Tuning a nanobody against a Sutterellaceae 5-formyltetrahydrofolate cyclo-ligase

The starting design is a 122-residue nanobody that sits against the N-terminal helix and neighbouring loops of its target, 5-formyltetrahydrofolate cyclo-ligase from Sutterellaceae. All structures and outcomes here are computed predictions, not experimental measurements.

Target sequence: MFEKTFFRKECLKRRKRLDLKAQTKAIAAHIEYFFEQHPFEIVGFYVPIHNEIDLQPVLMKLKEKQAIKTLALPKISKGQMRYGVWVPGQDLVKDDAQVPAPRIITEVKPRCLLIPCLAIDGQGYRLGYGGGWYDRYLSQIDIELTIGVLSEDFVFGRFSHEPHDRPLSGWVCENGFTWVKPPRQ

Starting design: EVQLQASGGGFVQPGGSLRLSCAASGATFSNAAMGWFRQAPGKEREFVSAISTDGSGTHYYADSVKGRFTISRDNSKNTVYLQMNSLRAEDTATYYCAWLDFDDKTLEFRYWGQGTQVTVSS

In silico complex, binder last:
């Protein structure tokens, strides 16, 4: 029997105890290679909290290389999650979910999202912090590519999901990318 | 193969107390949890409490039992206990214990032992 609240707390506690420097380096290398081969105009990412994988250095490098034109951060305000342009060095303020976000949002619609996950299963269903913000955003907007970011330690075979949950396109861990969507020939 | 043995159930009046035990044998896992579940007649099995058996000692309670039930463990006996205080009629159920092995990557409690009956009635 899967108990979602228990597993959120346990995964978070286990992640907070890990030193993820080696995993971050490996994931960053996979991310760099992927976006050099698959450029995107606008990529949404995240400010790492609670020992999430920090992708800012590699994403700035990809922006400098023109593999990504615009980086965007989510902001939760007035019951909605939107993505706003991120300018390196700008001051960030806590949003309504206490996550750092741009003070003034210039809204953009990324075609690729890098999404932090506490856990993910082999069908691409992610375990988040329980606020449901990514699930709601993805239910309202069709995103070309959604990529979970986490250590392999939190990749599981299968766990229960709600009928309204939306699977991601795939995920990246220290061992590389795994895609859930059937490949096209 | 993990085997679980739940015991300690019985008949008690409202406001009373019972202590359940769940002993595990057949394996010692460094990355596991033990959980308590219950099933009343005509209802689905529901989560009650869990405790991690790794070094973290993390424990958790369903809202319906928080403050009244206490989960604990004795690592030397590979046994988990559920102290149930301030019992109510709605706590009447068969109580089951189960084992979760984080290393098998399934995130499911398994190896359900036979339940122990708890009856709370005047």
């Amino acid at each position: 029997m899967f108990e979602k609240t228990f597993f959120r707390k346990e995964c978070l506690k286990r992640r907070k105890r890990l030193d993820l420097k080696a995993q971050t380096k490996a994931i960053a290398a996979h991310i760099e290679y992927f976006f050099e081969q698959h450029p995107f105009e606008i990529v949404g990412f995240y400010v790492p909290i609670h020992n999430e994988i920090d992708l800012q250095p590699v994403l700035m490098k990809l922006k400098e290389k023109q593999a990504i034109k615009t980086l965007a951060l989510p902001k939760i305000s007035k019951g909605q999650m939107r993505y706003g342009v991120w300018v390196p060095g700008q001051d960030l303020v806590k949003d309504d979910a206490q996550v750092p976000a741009p003070r003034i949002i210039t809204e953009v619609k990324p075609r690729c999202l890098l999404i932090p996950c506490l856990a993910i299963d082999g069908q691409g269903y992610r375990l988040g912090y329980g606020g449901g913000w990514y699930d709601r955003y993805l239910s309202q907007i069709d995103i070309e590519l959604t990529i979970g970011v986490l250590s392999e330690d939190f990749v599981f075979g299968r766990f229960s999901h709600e009928p309204h949950d939306r699977p991601l396109s795939g995920w990246v861990c220290e061992n590389g990318f795994t895609w859930v969507k059937p490949p096209r020939q | 193969e993990v085997q679980l043995q739940a015991s300690g159930g019985g008949f008690v009046q409202p406001g009373g107390s019972l202590r359940l035990s769940c002993a595990a044998s057949g394996a010692t896992f460094s990355n596991a949890a033990m959980g308590w579940f219950r099933q009343a007649p005509g209802k689905e099995r529901e989560f009650v409490s869990a405790i991690s058996t790794d070094g973290s000692g993390t424990h958790y309670y369903a809202d319906s039992v928080k403050g009244r039930f206490t989960i604990s463990r004795d690592n030397s006996k590979n046994t988990v206990y559920l102290q149930m205080n301030s019992l109510r009629a709605e706590d009447t159920a068969t109580y089951y214990c189960a084992w979760l092995d984080f290393d098998d990557k399934t995130l499911e409690f398994r190896y359900w032992g036979q339940g122990t009956q708890v009856t709370v009635s005047s």

The binder's CDR3 covers an aromatic patch. Leu107 lies against the target's Phe2, Phe7, Phe156 and Phe159, and binder Leu100, Phe102 and Phe109 also gather around Phe7. Binder Lys105 hydrogen-bonds to the target backbone at Asp153 and Gly157. Along the helix, binder Ala33, Ala50 and Tyr60 meet target Phe6, while binder Thr58 hydrogen-bonds to target Lys13. Each variant below is compared with the template, meaning the best design up to that point.

1. Changing asparagine 31 to tryptophan in CDR1 gives a variant that ranks far better than the starting design. The asparagine has no stable partner, whereas the indole hydrogen-bonds to target Glu10 and lies against Glu10, Cys11, Arg14, Phe154 and Phe156. The gain probably comes from a ring large enough to span helix and loop while offering an NH to the carboxylate. Binder Ser56 and Thr58 also gain hydrogen bonds to Glu10, and this becomes the template.

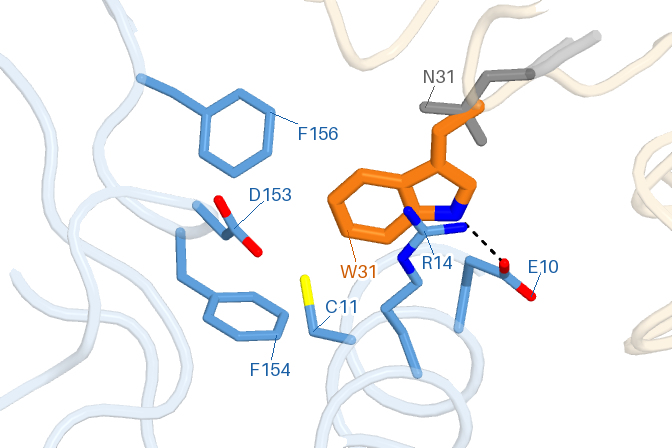
Asparagine 31 to tryptophan, with the old side chain in gray, the new one in orange, and target Glu10, Cys11, Arg14, Phe154 and Phe156 in blue. Dashes in these pictures mark polar contacts in a single prediction; the description keeps to bonds found in a majority of the models.

2. With leucine 107 to glutamine in CDR3, predicted affinity is far lower. Leucine sits among target Phe2, Phe7, Phe156 and Phe159, and with glutamine the binder cannot be placed reliably. A long side chain ending in an amide may pay heavily for shedding water among those rings.

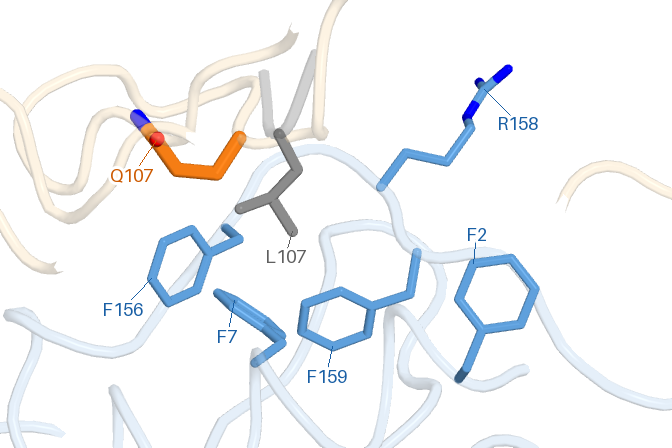
Leucine 107 to glutamine, beside target Phe2, Phe7, Phe156 and Phe159.

3. The CDR2 substitution serine 52 to valine scores below the template. Serine only grazes target Phe6 and Glu10, while valine rests against both. More contact need not help: the branched hydrocarbon may crowd a carboxylate to which it can offer no hydrogen bond.

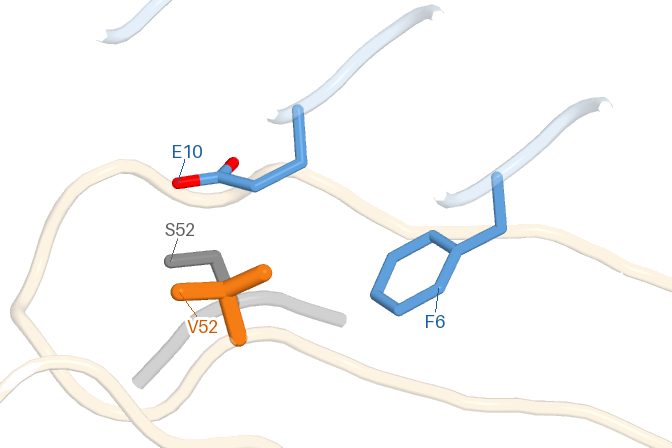
Serine 52 to valine, with target Phe6 and Glu10.

4. This variant combines glycine 55 to aspartate in CDR2 with threonine 106 to serine and leucine 107 to threonine in CDR3, and it ranks about level with the template. Positions 55 and 106 stay at the fringe of the interface. Thr107 keeps leucine's phenylalanine neighbours and adds a hydrogen bond to the backbone of target Arg158, so the patch can accept some polarity. The substitutions could be individually neutral or could offset one another, and the template is unchanged.

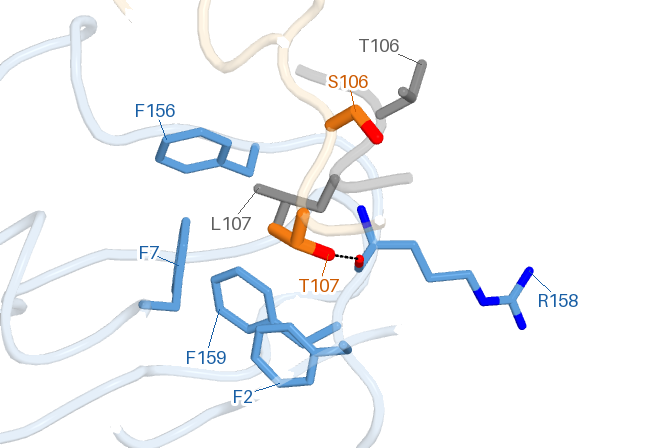
Leucine 107 to threonine and threonine 106 to serine, near target Phe2, Phe7, Phe156, Arg158 and Phe159.

5. Taking alanine 33 to arginine in CDR1 ranks far worse. Alanine's methyl group rests on target Phe6, and the arginine variant yields no dependable binding pose. There is probably too little room for a long, charged side chain, even with target Glu10 nearby.

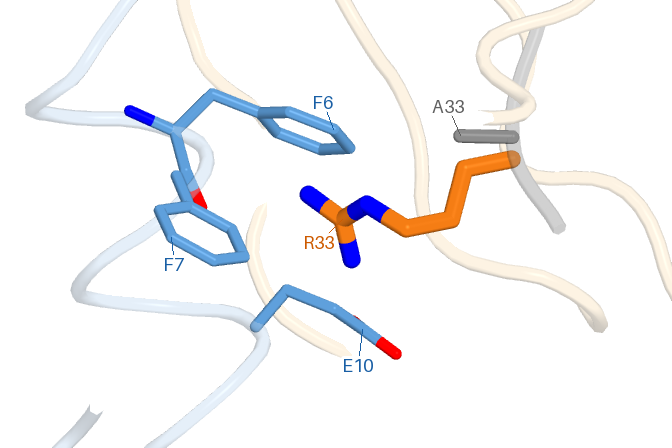
Alanine 33 to arginine, overlaid on the template's pose, with target Phe6, Phe7 and Glu10.

6. Predicted affinity is lower for leucine 100 to tyrosine in CDR3. In the template, leucine touches target Phe2; tyrosine instead meets Phe6 and Phe7, and the binder shifts. Binder Trp31 gains target Arg17 but loses its hydrogen bond to Glu10 and its packing against Glu10 and Cys11. The larger ring seems to find room at the expense of a good contact elsewhere.

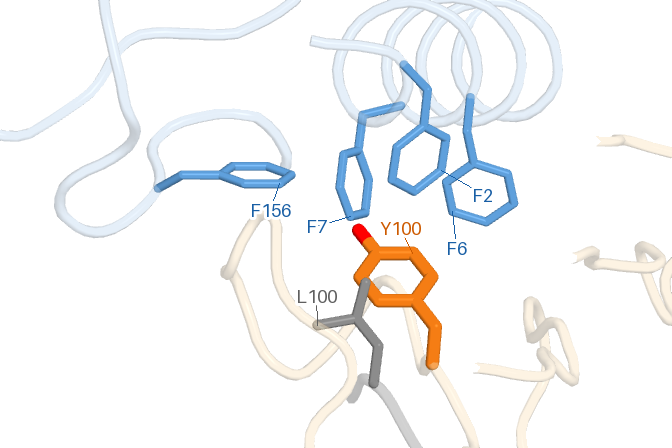
Leucine 100 to tyrosine, among target Phe2, Phe6, Phe7 and Phe156.

7. Switching aspartate 54 to asparagine in CDR2 scores far below the template. The aspartate forms a salt bridge with target Arg14 but also sits near the like charge of Glu10. The neutral amide removes both attraction and repulsion, and the prediction no longer settles on a trustworthy pose. That suggests the salt bridge matters more for a side chain of this size.

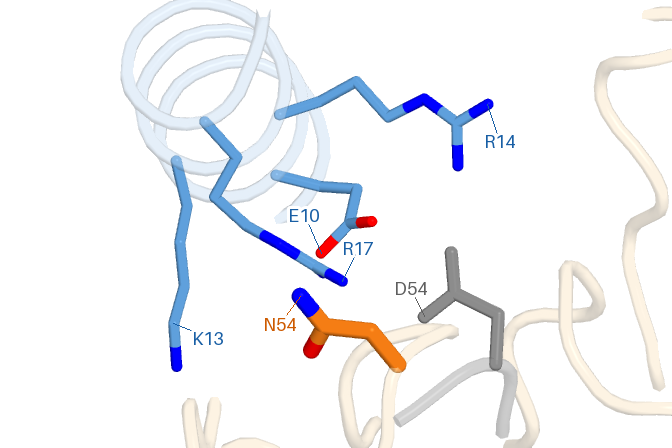
Aspartate 54 to asparagine, overlaid on the template's pose, with target Glu10, Lys13, Arg14 and Arg17.

8. Serine 56 to alanine, also in CDR2, leaves predicted affinity essentially unchanged. Serine hydrogen-bonds to target Glu10 and engages Lys13 through packing and a backbone hydrogen bond, while alanine merely brushes Lys13. Those bonds apparently add little, perhaps because Glu10 has other partners. The template keeps its serine.

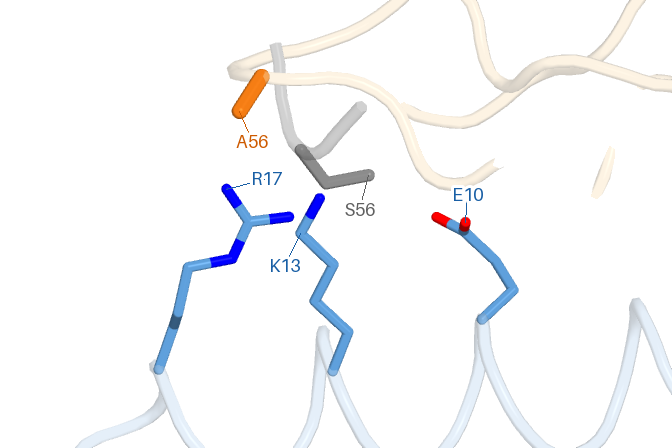
Serine 56 to alanine, near target Glu10, Lys13 and Arg17.

9. The variant carrying phenylalanine 102 to isoleucine in CDR3 ranks far worse. The phenyl ring lies against target Phe7, Glu10 and Phe156, and without it the binder's placement becomes uncertain. Hydrophobicity alone seems insufficient, since a shorter, branched side chain lacks the ring's reach and flat face.

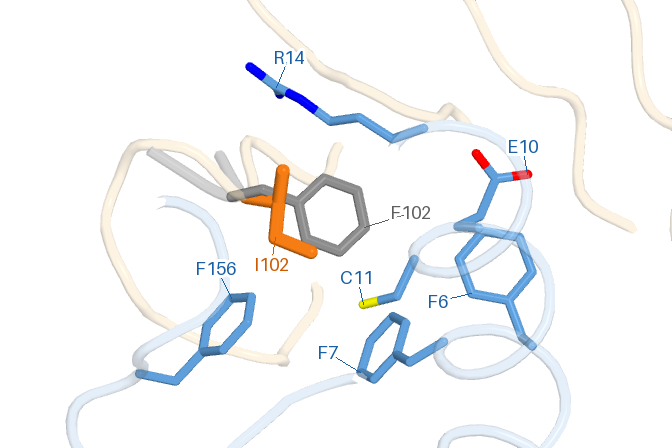
Phenylalanine 102 to isoleucine, with target Phe6, Phe7, Glu10, Cys11, Arg14 and Phe156.

10. Back in CDR2, serine 52 to asparagine scores far below the template. Unlike the lightly touching serine, asparagine both presses against target Glu10 and hydrogen-bonds to it. However, binder Ser56 and Thr58 lose their bonds to Glu10, and Thr58 comes away from target Phe6. As with valine, the extra bulk may fit poorly here.

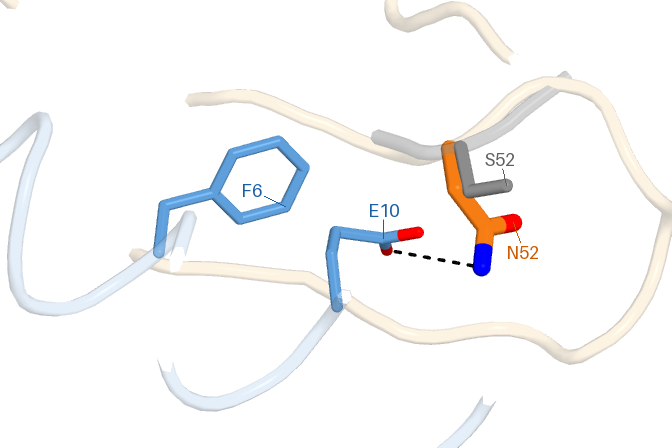
Serine 52 to asparagine, beside target Phe6 and Glu10.

11. Alanine 33 to valine in CDR1 comes together with aspartate 54 to tryptophan and glycine 55 to aspartate in CDR2, and predicted affinity is higher. Position 33 trades target Phe6 for Phe2 and Glu10. Trp54 gives up the salt bridge to target Arg14, but hydrogen-bonds to Glu10 and lies along Lys13, Arg14 and Arg17, whose long, cationic side chains suit an aromatic face. Where glycine only skimmed target Arg17, Asp55 forms a salt bridge with Lys13. The loop thus keeps a negative charge while gaining a broad ring, which may explain why losing Asp54 is tolerated this time. No single substitution can take the credit, and all three enter the template.

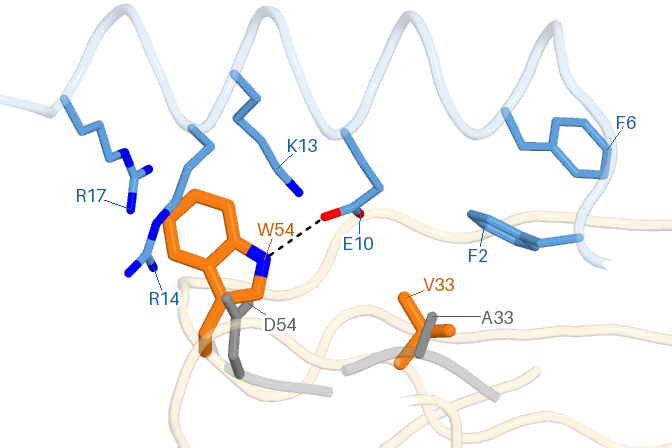
Aspartate 54 to tryptophan and alanine 33 to valine, with target Phe2, Phe6, Glu10, Lys13, Arg14 and Arg17.

12. Reverting tryptophan 31 to asparagine in CDR1 ranks far worse than the new template. A hydrogen bond to target Arg14 replaces the indole's bond to Glu10 and all its packing across helix and loop. The binder shifts, and its Val33 leaves target Phe2 and Glu10 for Phe6. Trp31 therefore matters in both backgrounds, and it stays.

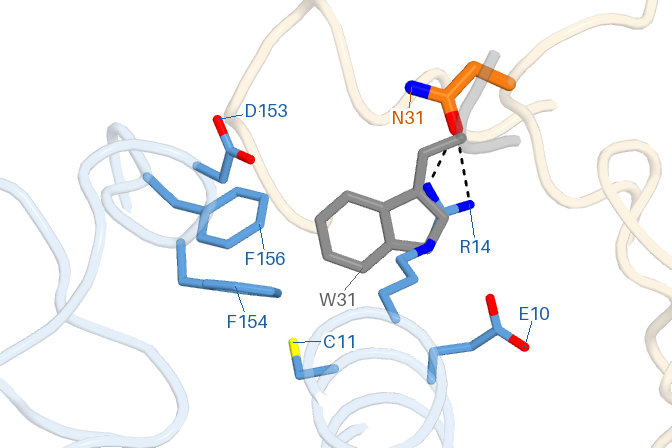
Tryptophan 31 to asparagine, near target Glu10, Cys11, Arg14, Phe154 and Phe156.

13. With tryptophan 54 to histidine in CDR2, predicted affinity is far lower. Histidine makes only glancing contact with target Glu10, Arg14 and Arg17, losing the indole's hydrogen bond and packing. Binder Trp31 and Val33 also stop packing against Glu10. The smaller ring probably cannot cover this stretch of helix. This supports keeping Trp54, though it does not isolate its advantage over aspartate.

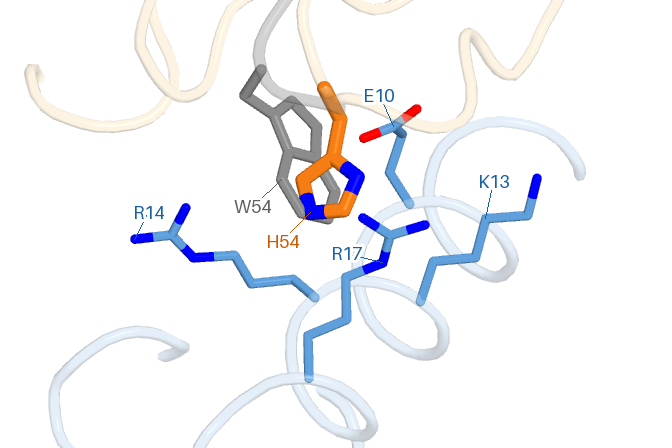
Tryptophan 54 to histidine, beside target Glu10, Lys13, Arg14 and Arg17.

14. Changing serine 52 to histidine in CDR2 scores far below the template. In this background serine hydrogen-bonds to target Glu10 and Lys13, while the histidine variant has no credible docked arrangement. Valine, asparagine and histidine differ in chemistry but are all larger than serine, which points to limited space.

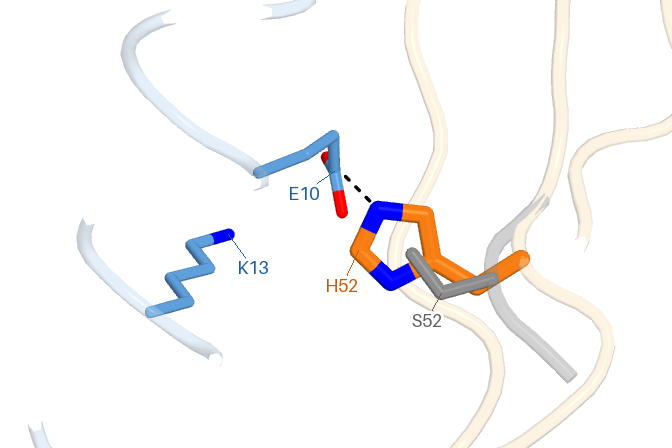
Serine 52 to histidine, with target Glu10 and Lys13.

15. Leucine 107 to threonine in CDR3, this time alone, ranks better. Threonine keeps the backbone hydrogen bond to target Phe2 and the packing against Phe7, but lets go of Phe156 and Phe159. Elsewhere, binder Thr58 gains packing against target Lys13 and binder Glu108 meets target Met1, while binder Lys105 leaves Phe156. The contacts do not clearly explain the gain, although a compact side chain may let the binder settle differently. The same substitution was part of the neutral variant 4, so its value may depend on context. It is carried forward.

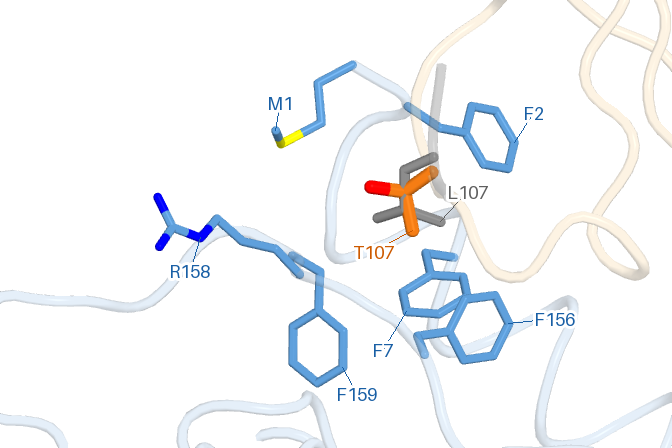
Leucine 107 to threonine, with target Met1, Phe2, Phe7, Phe156 and Phe159.

The best design overall is variant 15, which carries Trp31, Val33, Trp54, Asp55 and Thr107. It ranks far better than the starting design, and its interface is predicted with confidence.

Final design: EVQLQASGGGFVQPGGSLRLSCAASGATFSWAVMGWFRQAPGKEREFVSAISTWDSGTHYYADSVKGRFTISRDNSKNTVYLQMNSLRAEDTATYYCAWLDFDDKTTEFRYWGQGTQVTVSS

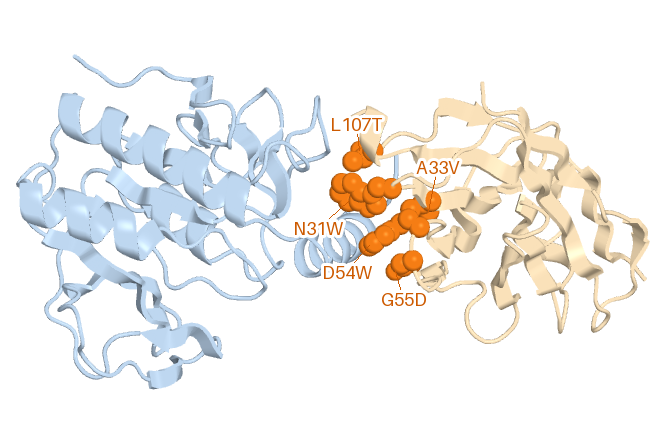
The final complex, with the target in pale blue, the binder in pale orange, and side chains that differ from the start as orange spheres.

For this target, the predictions favor large aromatic side chains at three binder positions. Trp31 spans the target's helix and the loop bearing Phe154 and Phe156, Trp54 covers target Lys13, Arg14 and Arg17, and Phe102 sits among target Phe2, Phe7 and Phe156. Target Glu10 is the polar hub, accepting hydrogen bonds from binder Trp31, Ser52, Trp54 and Tyr60. Binder Asp55 pairs with target Lys13, and binder Lys105 holds the target backbone at Glu152, Asp153 and Gly157, though neither contribution is tested alone.

Around those rings, the predictions favor modest side chains on the binder: serine at 52, alanine or valine at 33, leucine over tyrosine at 100, and threonine at 107, where leucine also serves. Position 56 accepts serine or alanine. They argue against shrinking the aromatic anchors, enlarging 52, placing arginine at 33 or glutamine at 107, and removing the charge of Asp54 with nothing to compensate.